# Mutating a minibinder against a glutaredoxin domain-containing protein

The target is a glutaredoxin domain-containing protein: MKKLVKFEQPGCTPCAMVSNYLKEELNVPHESVDVTVHPEFAAHYELASVPTVLLLEVAKQEDVIGEELGRSIKFNPEELDELVEKLRS

The starting minibinder is: MKKKYKAKKASKEKMLEVLRKLWQEGMPSNALLKLIVAIEKGKSPEEVEFDEEEEEEAEKVLEKFDKLLD

Modelled complex:
Amino acid sequence: MKKLVKFEQPGCTPCAMVSNYLKEELNVPHESVDVTVHPEFAAHYELASVPTVLLLEVAKQEDVIGEELGRSIKFNPEELDELVEKLRS
Amino acid sequence: MKKKYKAKKASKEKMLEVLRKLWQEGMPSNALLKLIVAIEKGKSPEEVEFDEEEEEEAEKVLEKFDKLLD
Repeated sequence: MKKLVKFEQPGCTPCAMVSNYLKEELNVPHESVDVTVHPEFAAHYELASVPTVLLLEVAKQEDVIGEELGRSIKFNPEELDELVEKLRS
Repeated sequence: MKKKYKAKKASKEKMLEVLRKLWQEGMPSNALLKLIVAIEKGKSPEEVEFDEEEEEEAEKVLEKFDKLLD
């Protein structure tokens, strides 16, 4: 199953902008993961910044480890649109 | 960097423990994120390359990291 996961950190204004865009403009749910709590996930996906949104193929809805189908770095509406298009395709 | 970082030999687990502590102490940065990613993958702290924007933060992170390993 496909899902969106946003990697974030506390006090991150661009992270909030991404969440607002996904919810208000694209009307799509996403999971948020705090990289300060789960640095192992940041390492697994080789993250270089936050926010980073991944479109994942996972075995279970609660999973965070899965196949990366796409990613969006920082606040980038065009990339987010593409990820949601892939999610819905 | 003013000082060449010469990594003391420490286990992967110990290095990650120290880096996680630095993150929790309010030093989240792209430099710290890059270090954590590299160490998780089995690289040495000396192998991490930082952008010009990250160099000042990287210097601070490495100084504290080295101090906490001692």

Every structure and outcome here is a computed prediction, untested by experiment.

## Round 1: R20F/N30Y

Is R20F/N30Y predicted to enhance affinity, reduce it, or be neutral?

It is predicted to reduce affinity. Aromatic rings replace the binder's Arg20 in helix 1 and Asn30 in helix 2. Neither design can be placed reliably on the target, so contacts cannot explain the loss. The starting design remains the template, the best design so far and the basis for the next mutations.

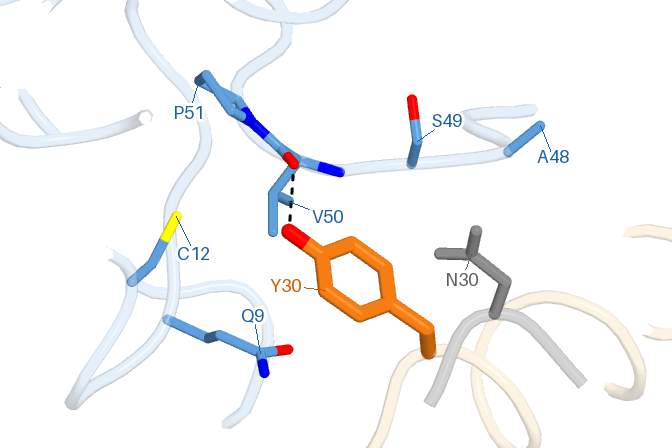
N30Y near target Gln9, Ser49 and Val50, with the old side chain in gray, the new one in orange and target residues in blue. Only one of the repeated predictions is pictured each time, with dashes for its possible hydrogen bonds; the text follows the consensus of the predictions, so the two can differ.

## Round 2: R20Q/L33F/V37L/K41T

Does modelled binding rise after R20Q/L33F/V37L/K41T?

No, it falls. The binder loses positive charges at positions 20 and 41 and gains hydrophobic bulk at 33 and 37 in helix 2. Its placement stays uncertain, and no single mutation can be blamed. The template is unchanged.

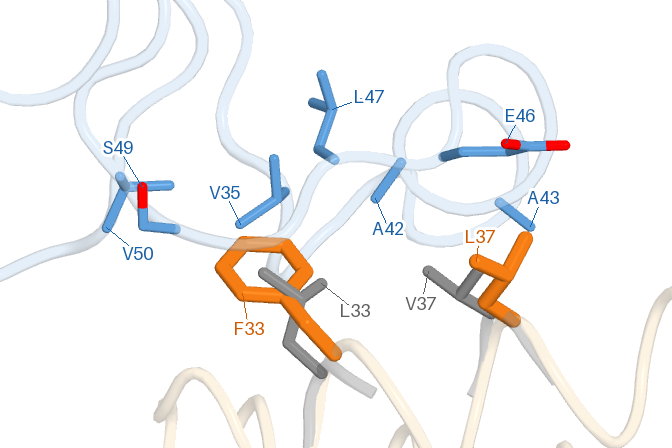
L33F and V37L near target Val35, Ala42, Ala43 and Ser49.

## Round 3: R20T/L33Y

Does R20T/L33Y gain or lose predicted affinity compared with the template?

It loses predicted affinity. The binder's Arg20 shortens to threonine, and Leu33 becomes a larger, more polar tyrosine. No dependable interface emerges to show why this hurts, and both mutations are dropped.

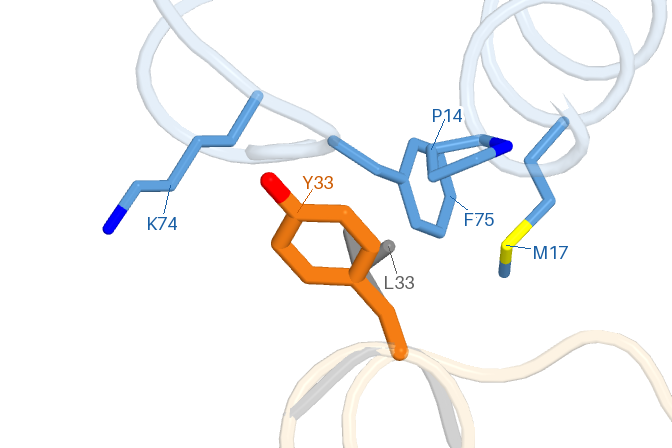
L33Y near target Pro14, Met17, Lys74 and Phe75, with the old binder laid onto the new pose.

## Round 4: L33F/E55D

Is L33F/E55D expected to be affinity-enhancing, affinity-reducing or neutral?

It is expected to be affinity-reducing. The binder gains a ring at position 33, while Glu55 in helix 3 shortens but keeps its charge. The binding arrangement is still unresolved, leaving the cause open, and the template stands.

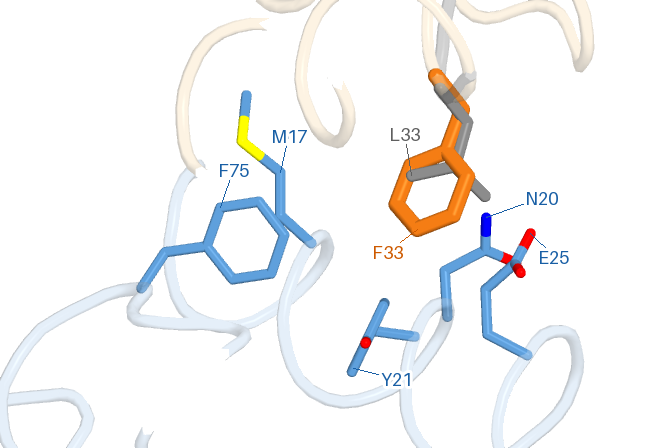
L33F near target Met17, Tyr21 and Phe75, with the old binder superimposed on the new pose.

## Round 5: L33Y/I36V

Does computed binding rise with L33Y/I36V?

No, it declines. In the binder's helix 2, Leu33 becomes tyrosine and Ile36 shrinks to valine, again without trustworthy contacts. Every variant with a ring at 33 has so far fared worse, though always alongside other mutations. Neither change is kept.

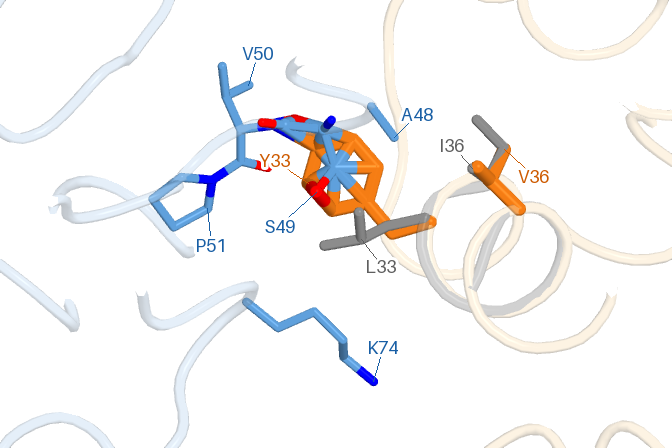
L33Y and I36V near target Ser49, Val50 and Lys74, with the old binder laid onto the new pose.

## Round 6: E40M/K41T

Does the binder gain or lose predicted affinity with E40M/K41T?

Neither; predicted affinity is about the same. Methionine and threonine replace two oppositely charged neighbours in the binder's helix 2, Glu40 and Lys41. The binder still finds no definite seat on the target, and the template does not change.

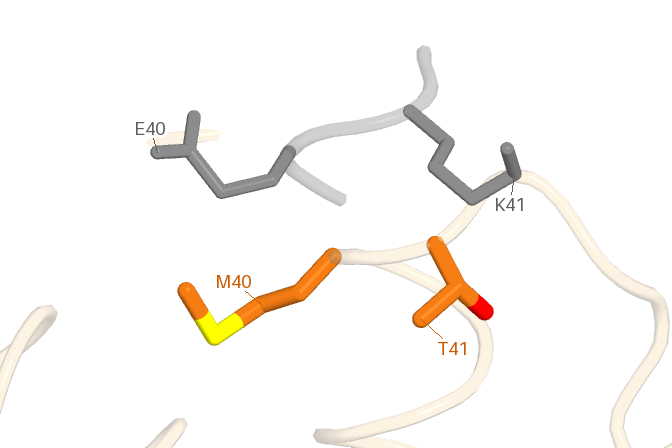
E40M and K41T, with the old binder laid onto the new pose and no target residue near enough to draw.

## Round 7: W23L/L35I

Is the modelled effect of W23L/L35I on affinity enhancing, reducing or neutral?

It is roughly neutral. The binder's Trp23 in helix 1 becomes a smaller leucine, and Leu35 in helix 2 becomes its isomer, isoleucine. These hydrophobic exchanges leave the placement uncertain, so the starting design continues as the template.

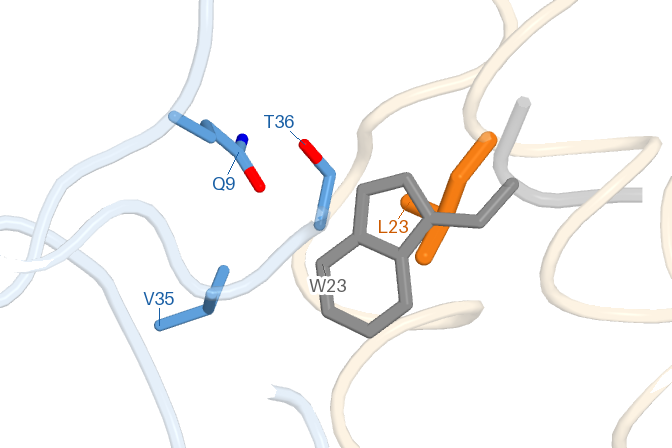
W23L near target Gln9, Val35 and Thr36.

## Round 8: W23Q/K41R

Does predicted binding rise after W23Q/K41R?

Yes, it rises sharply, and the binder now takes a well-defined position. Its Gln23 rests against target Thr36. Its Arg41 hydrogen-bonds to the backbone of target Ala43 and lies along target Glu46, forming a salt bridge with it.

Lysine is also positive, but arginine's broad guanidinium group offers more hydrogen-bond donors, which may let it engage a backbone carbonyl and a carboxylate together. Glutamine may also fit beside Thr36 more easily than tryptophan. The credit cannot be divided between them, and the double mutant becomes the template.

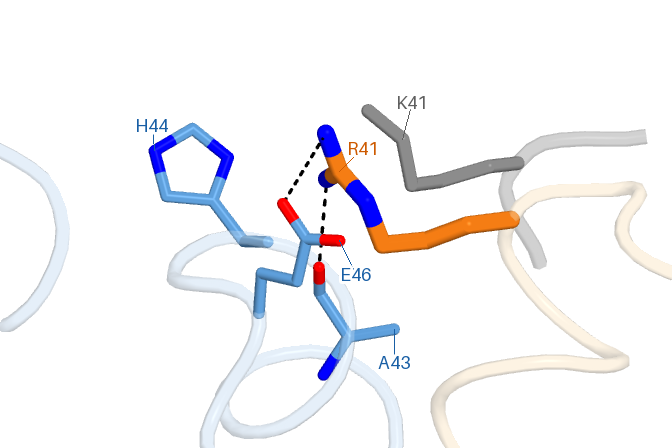
K41R near target Ala43, His44 and Glu46.

## Round 9: K34N/R41W

Against this template, does K34N/R41W gain or lose computed affinity?

It loses a great deal, and the pose becomes uncertain. In the template, binder Lys34 in helix 2 only grazes target Ala48, whereas Arg41 holds target Ala43 and Glu46. Tryptophan cannot form the salt bridge, making R41W the likelier cause, although K34N may contribute. Both are discarded.

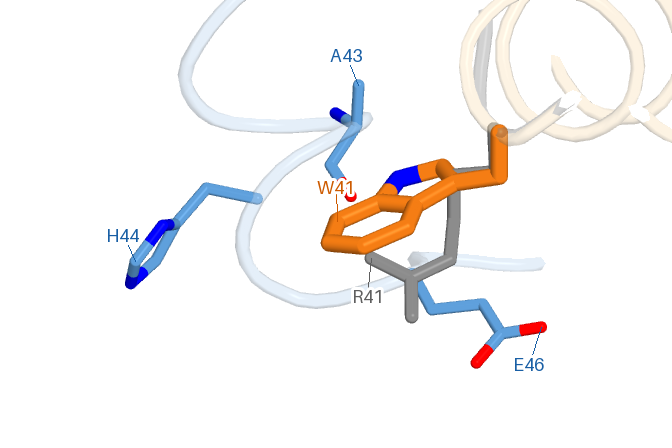
R41W near target Ala43, His44 and Glu46, with the variant laid onto the earlier design's pose.

## Round 10: Q23R/L33I/K34E/E53D

Is Q23R/L33I/K34E/E53D predicted to enhance affinity, reduce it, or leave it alone?

It is predicted to reduce affinity greatly, leaving no reliable interface. In the template, binder Gln23 meets target Thr36, Leu33 nestles against target Val35 and Ser49, Lys34 brushes target Ala48, and Glu53 in helix 3 forms a salt bridge with target Lys74. The shorter aspartate might not reach Lys74, and isoleucine's branching might spoil the fit, but the charge changes at 23 and 34 could matter too. The template is retained.

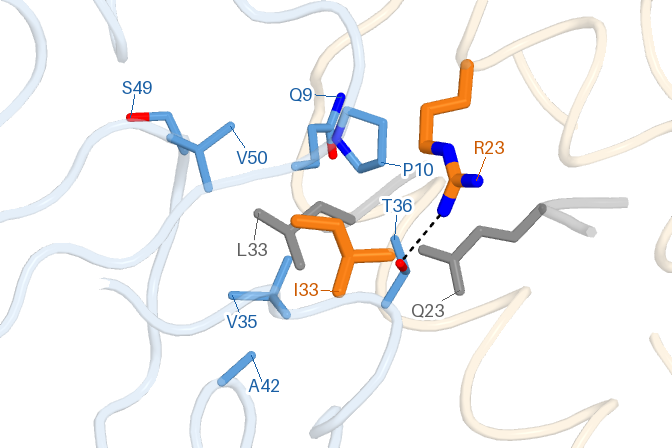
L33I and Q23R near target Val35, Thr36 and Ser49.

## Round 11: E40M/L62F

Does modelled binding rise with E40M/L62F?

Yes, it rises greatly. Binder Glu40 lay against target Ala43, while Met40 extends that contact to the target's Pro39 and Glu40. Binder position 62, in helix 3, makes no lasting target contact as either leucine or phenylalanine. Elsewhere, binder Arg20 now touches target Pro39 and hydrogen-bonds to the backbone of target Thr36, and binder Asn30 gains a hydrogen bond to target Gln9.

Methionine plausibly suits the nonpolar proline and alanine while removing a negative charge near the target's own Glu40. E40M brought no gain alongside K41T in round 6, so it may need an established interface, and an indirect effect of Phe62 cannot be excluded. Both mutations join the template.

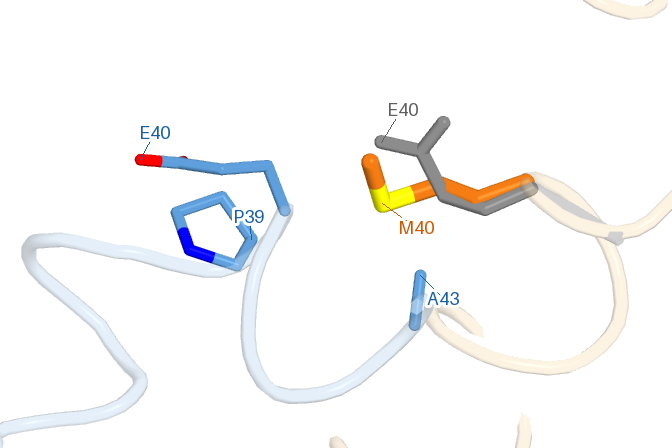
The binder's E40M near target Pro39, Glu40 and Ala43.

## Round 12: Q23W/L33F

Is Q23W/L33F expected to gain or lose affinity?

It is expected to lose affinity heavily, and the binder no longer settles in a clear position. Large rings replace binder Gln23, beside target Thr36, and Leu33, against target Val35 and Ser49. Crowding is a reasonable inference, though either ring could be responsible. The template keeps Gln23 and Leu33.

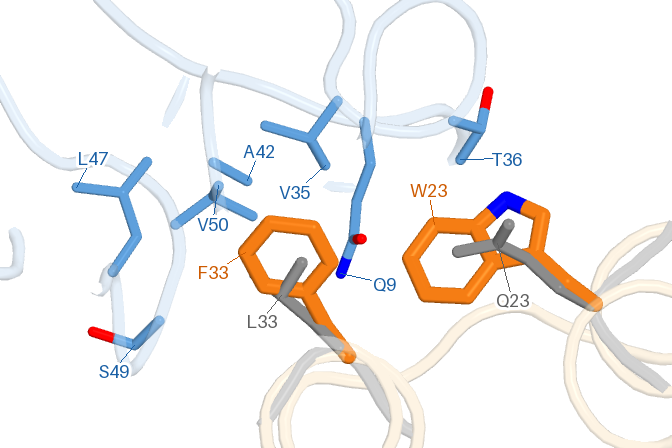
L33F and Q23W near target Val35, Thr36 and Ser49, with the variant superimposed on the earlier design's pose.

## Round 13: E17K/Q24D

Is E17K/Q24D computed to be affinity-enhancing, affinity-reducing or neutral?

It comes out about neutral. Both positions lie in the binder's helix 1, and neither engages the target consistently before or after mutation. That probably explains why the charge changes are tolerated. They are not carried forward.

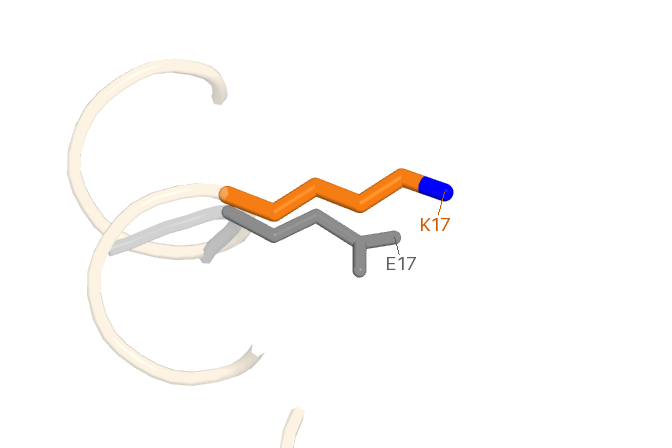
E17K, with no target residue close enough to draw.

## Round 14: S29L/K34Y

Does predicted binding rise after S29L/K34Y?

No, it falls steeply, and the placement becomes unreliable. In the template, the binder's loop residue Ser29 lightly touches target Gln9, and Lys34 skims target Ala48. Light contact need not mean spare room, and leucine or tyrosine may be too bulky here. The template stays as it is.

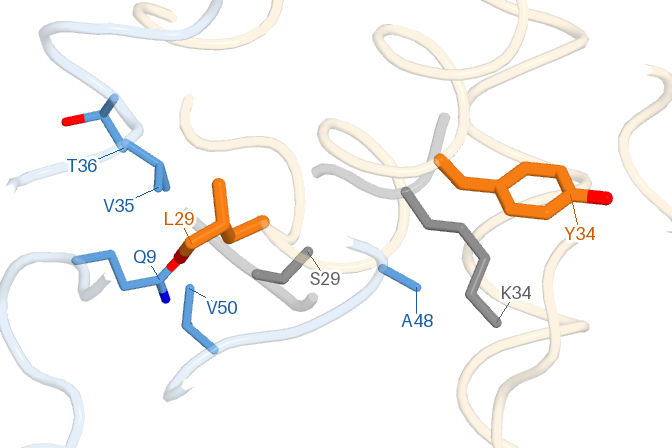
S29L and K34Y near target Gln9, Val35 and Ala48.

## Round 15: N30T/M40Y

Does N30T/M40Y gain or lose modelled affinity?

It loses much of its modelled affinity, along with a well-defined pose. Binder Asn30 had hydrogen-bonded to target Gln9 and the backbone of Val50 while resting on Ser49, and threonine may be too short to do the same. At binder position 40, a rigid tyrosine may follow target Pro39, Glu40 and Ala43 less well than flexible methionine. The effects cannot be separated, and neither mutation is kept.

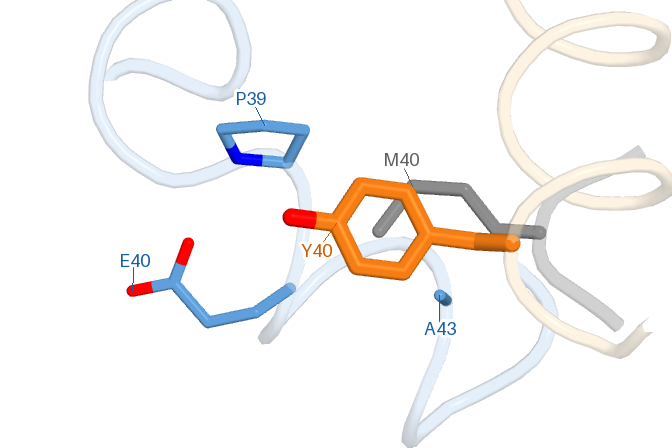
M40Y near target Pro39, Glu40 and Ala43.

## Round 16: R20Y/M27K/P28Q/M40I

Is the predicted effect of R20Y/M27K/P28Q/M40I on affinity enhancing, reducing or neutral?

It is strongly reducing, although the binder stays docked. Its Tyr20 still meets target Pro39 but lacks arginine's hydrogen bond to the Thr36 backbone. In the binder's loop, Lys27 gives up methionine's faint contact with target Pro10 and Gly11, and Gln28 reaches only Gln9, where proline also covered Pro10 and Thr36. Binder Ile40 keeps target Pro39 and Ala43 but misses target Glu40.

Binder Lys34 settles more closely against target Ala48, while Asn30 loses its hydrogen bond to target Gln9. The decline may reflect several losses adding up. The template is unchanged.

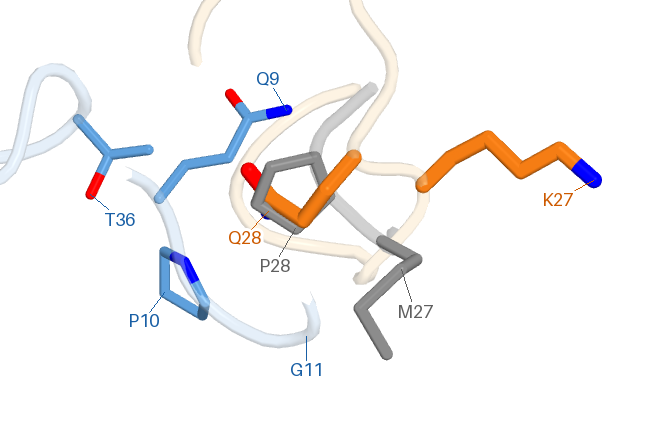
P28Q and M27K near target Gln9, Pro10, Gly11 and Thr36.

## Round 17: K21E/M27G/F50Y/D66N

Does computed binding rise after K21E/M27G/F50Y/D66N?

Yes, it rises, but the contacts do not explain why. Binder positions 21 in helix 1, 50 in a loop and 66 in helix 3 have no persistent target contact in either design. Gly27 loses methionine's slight touch on target Pro10 and Gly11, and binder Arg20 lets go of target Thr36 and Pro39. Glycine might ease the loop's conformation beside binder Pro28, but that is conjecture. All four mutations enter the template.

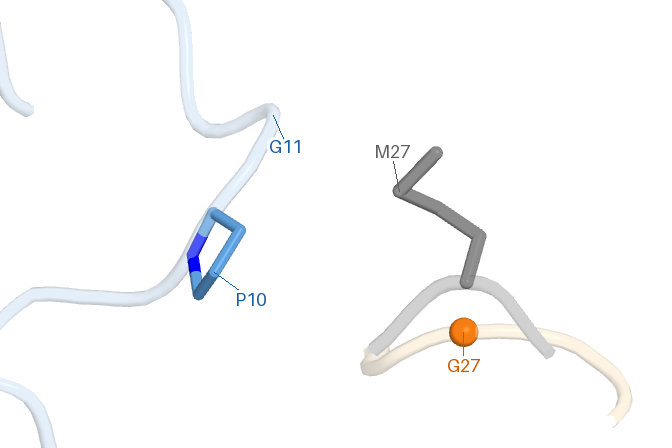
M27G near target Pro10 and Gly11.

## Round 18: S29T/K34I/R41A/E53K

Does S29T/K34I/R41A/E53K gain or lose predicted affinity?

It suffers a large predicted loss, and its position on the target becomes unclear. Alanine cannot reproduce binder Arg41's bonds to target Ala43 and Glu46, and E53K turns the partner of target Lys74 into a like charge. Branched side chains also replace binder Ser29, close to target Gln9, and Lys34, which rests on target Ala48 in this template. The lost salt bridges are plausible causes, though neither is tested alone. The variant is set aside.

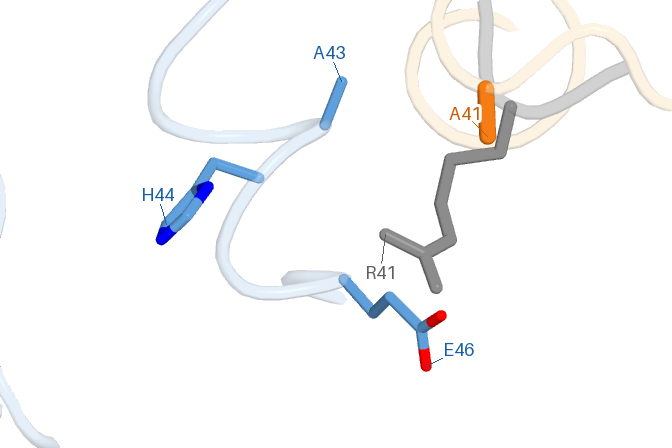
R41A near target Ala43, His44 and Glu46.

## Round 19: A10G/Q23F/I36M/R41T

Is A10G/Q23F/I36M/R41T expected to enhance affinity, reduce it, or be neutral?

It is expected to reduce affinity greatly. Binder loop position 10 stays out of the interface, Phe23 preserves contact with target Thr36, and Met36 leans on target Pro39, which isoleucine only grazed. Binder Thr41, however, merely brushes target Ala43, losing arginine's backbone hydrogen bond and its salt bridge to target Glu46. Binder Lys43 also loses its salt bridge to Glu46. This points to R41T without isolating it, and the template stands.

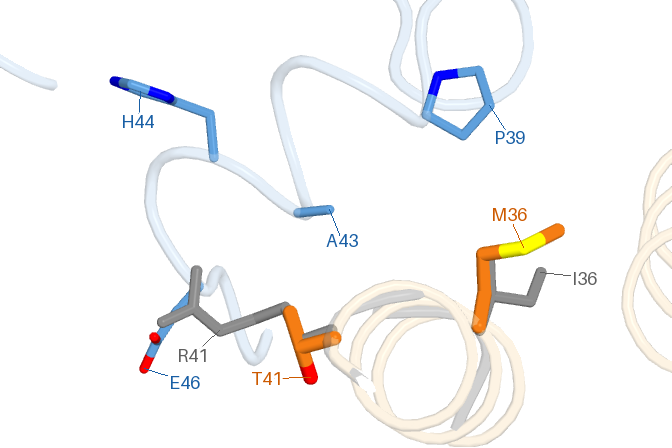
R41T and I36M near target Pro39, Ala43, His44 and Glu46.

## The resulting design

The best design overall is the template from round 17, predicted to bind far better than the start. It carries K21E/W23Q/M27G/E40M/K41R/F50Y/L62F/D66N.

Its sequence is: MKKKYKAKKASKEKMLEVLRELQQEGGPSNALLKLIVAIMRGKSPEEVEYDEEEEEEAEKVFEKFNKLLD

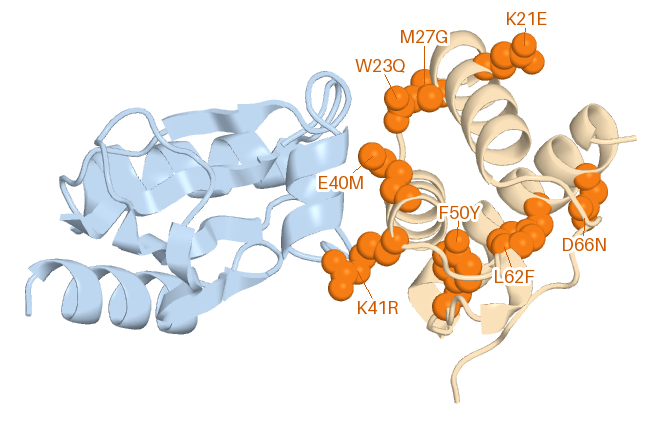
The whole final complex, with the target in pale blue, the binder in pale orange and side chains that differ from the start as orange spheres.

## What this target wants from a binder

The predictions favor an interface carried mainly by the binder's helix 2. Arginine at 41 engages the backbone of target Ala43 and the charge of Glu46, which also pairs with binder Lys43. Flexible, nonpolar methionine at 40 covers target Pro39, Glu40 and Ala43. Modest aliphatic side chains fill the middle, with Leu33 against target Val35 and Ser49, and Val37 against target Ala42, Ala43 and Glu46. Binder Asn30 supplies a hydrogen bond to the backbone of target Val50, and Lys34 lies on target Ala48.

Around that helix, the predictions favor glutamine at 23 beside target Thr36, proline at 28 against target Gln9, Pro10 and Thr36, and glutamate at 53 opposite target Lys74.

They disfavor variants that replace Arg41, put aromatic rings at 23, 30, 33 or 40, enlarge Ser29, or shorten Glu53 or reverse its charge. Because every round combines mutations, each of these single-position preferences remains an inference.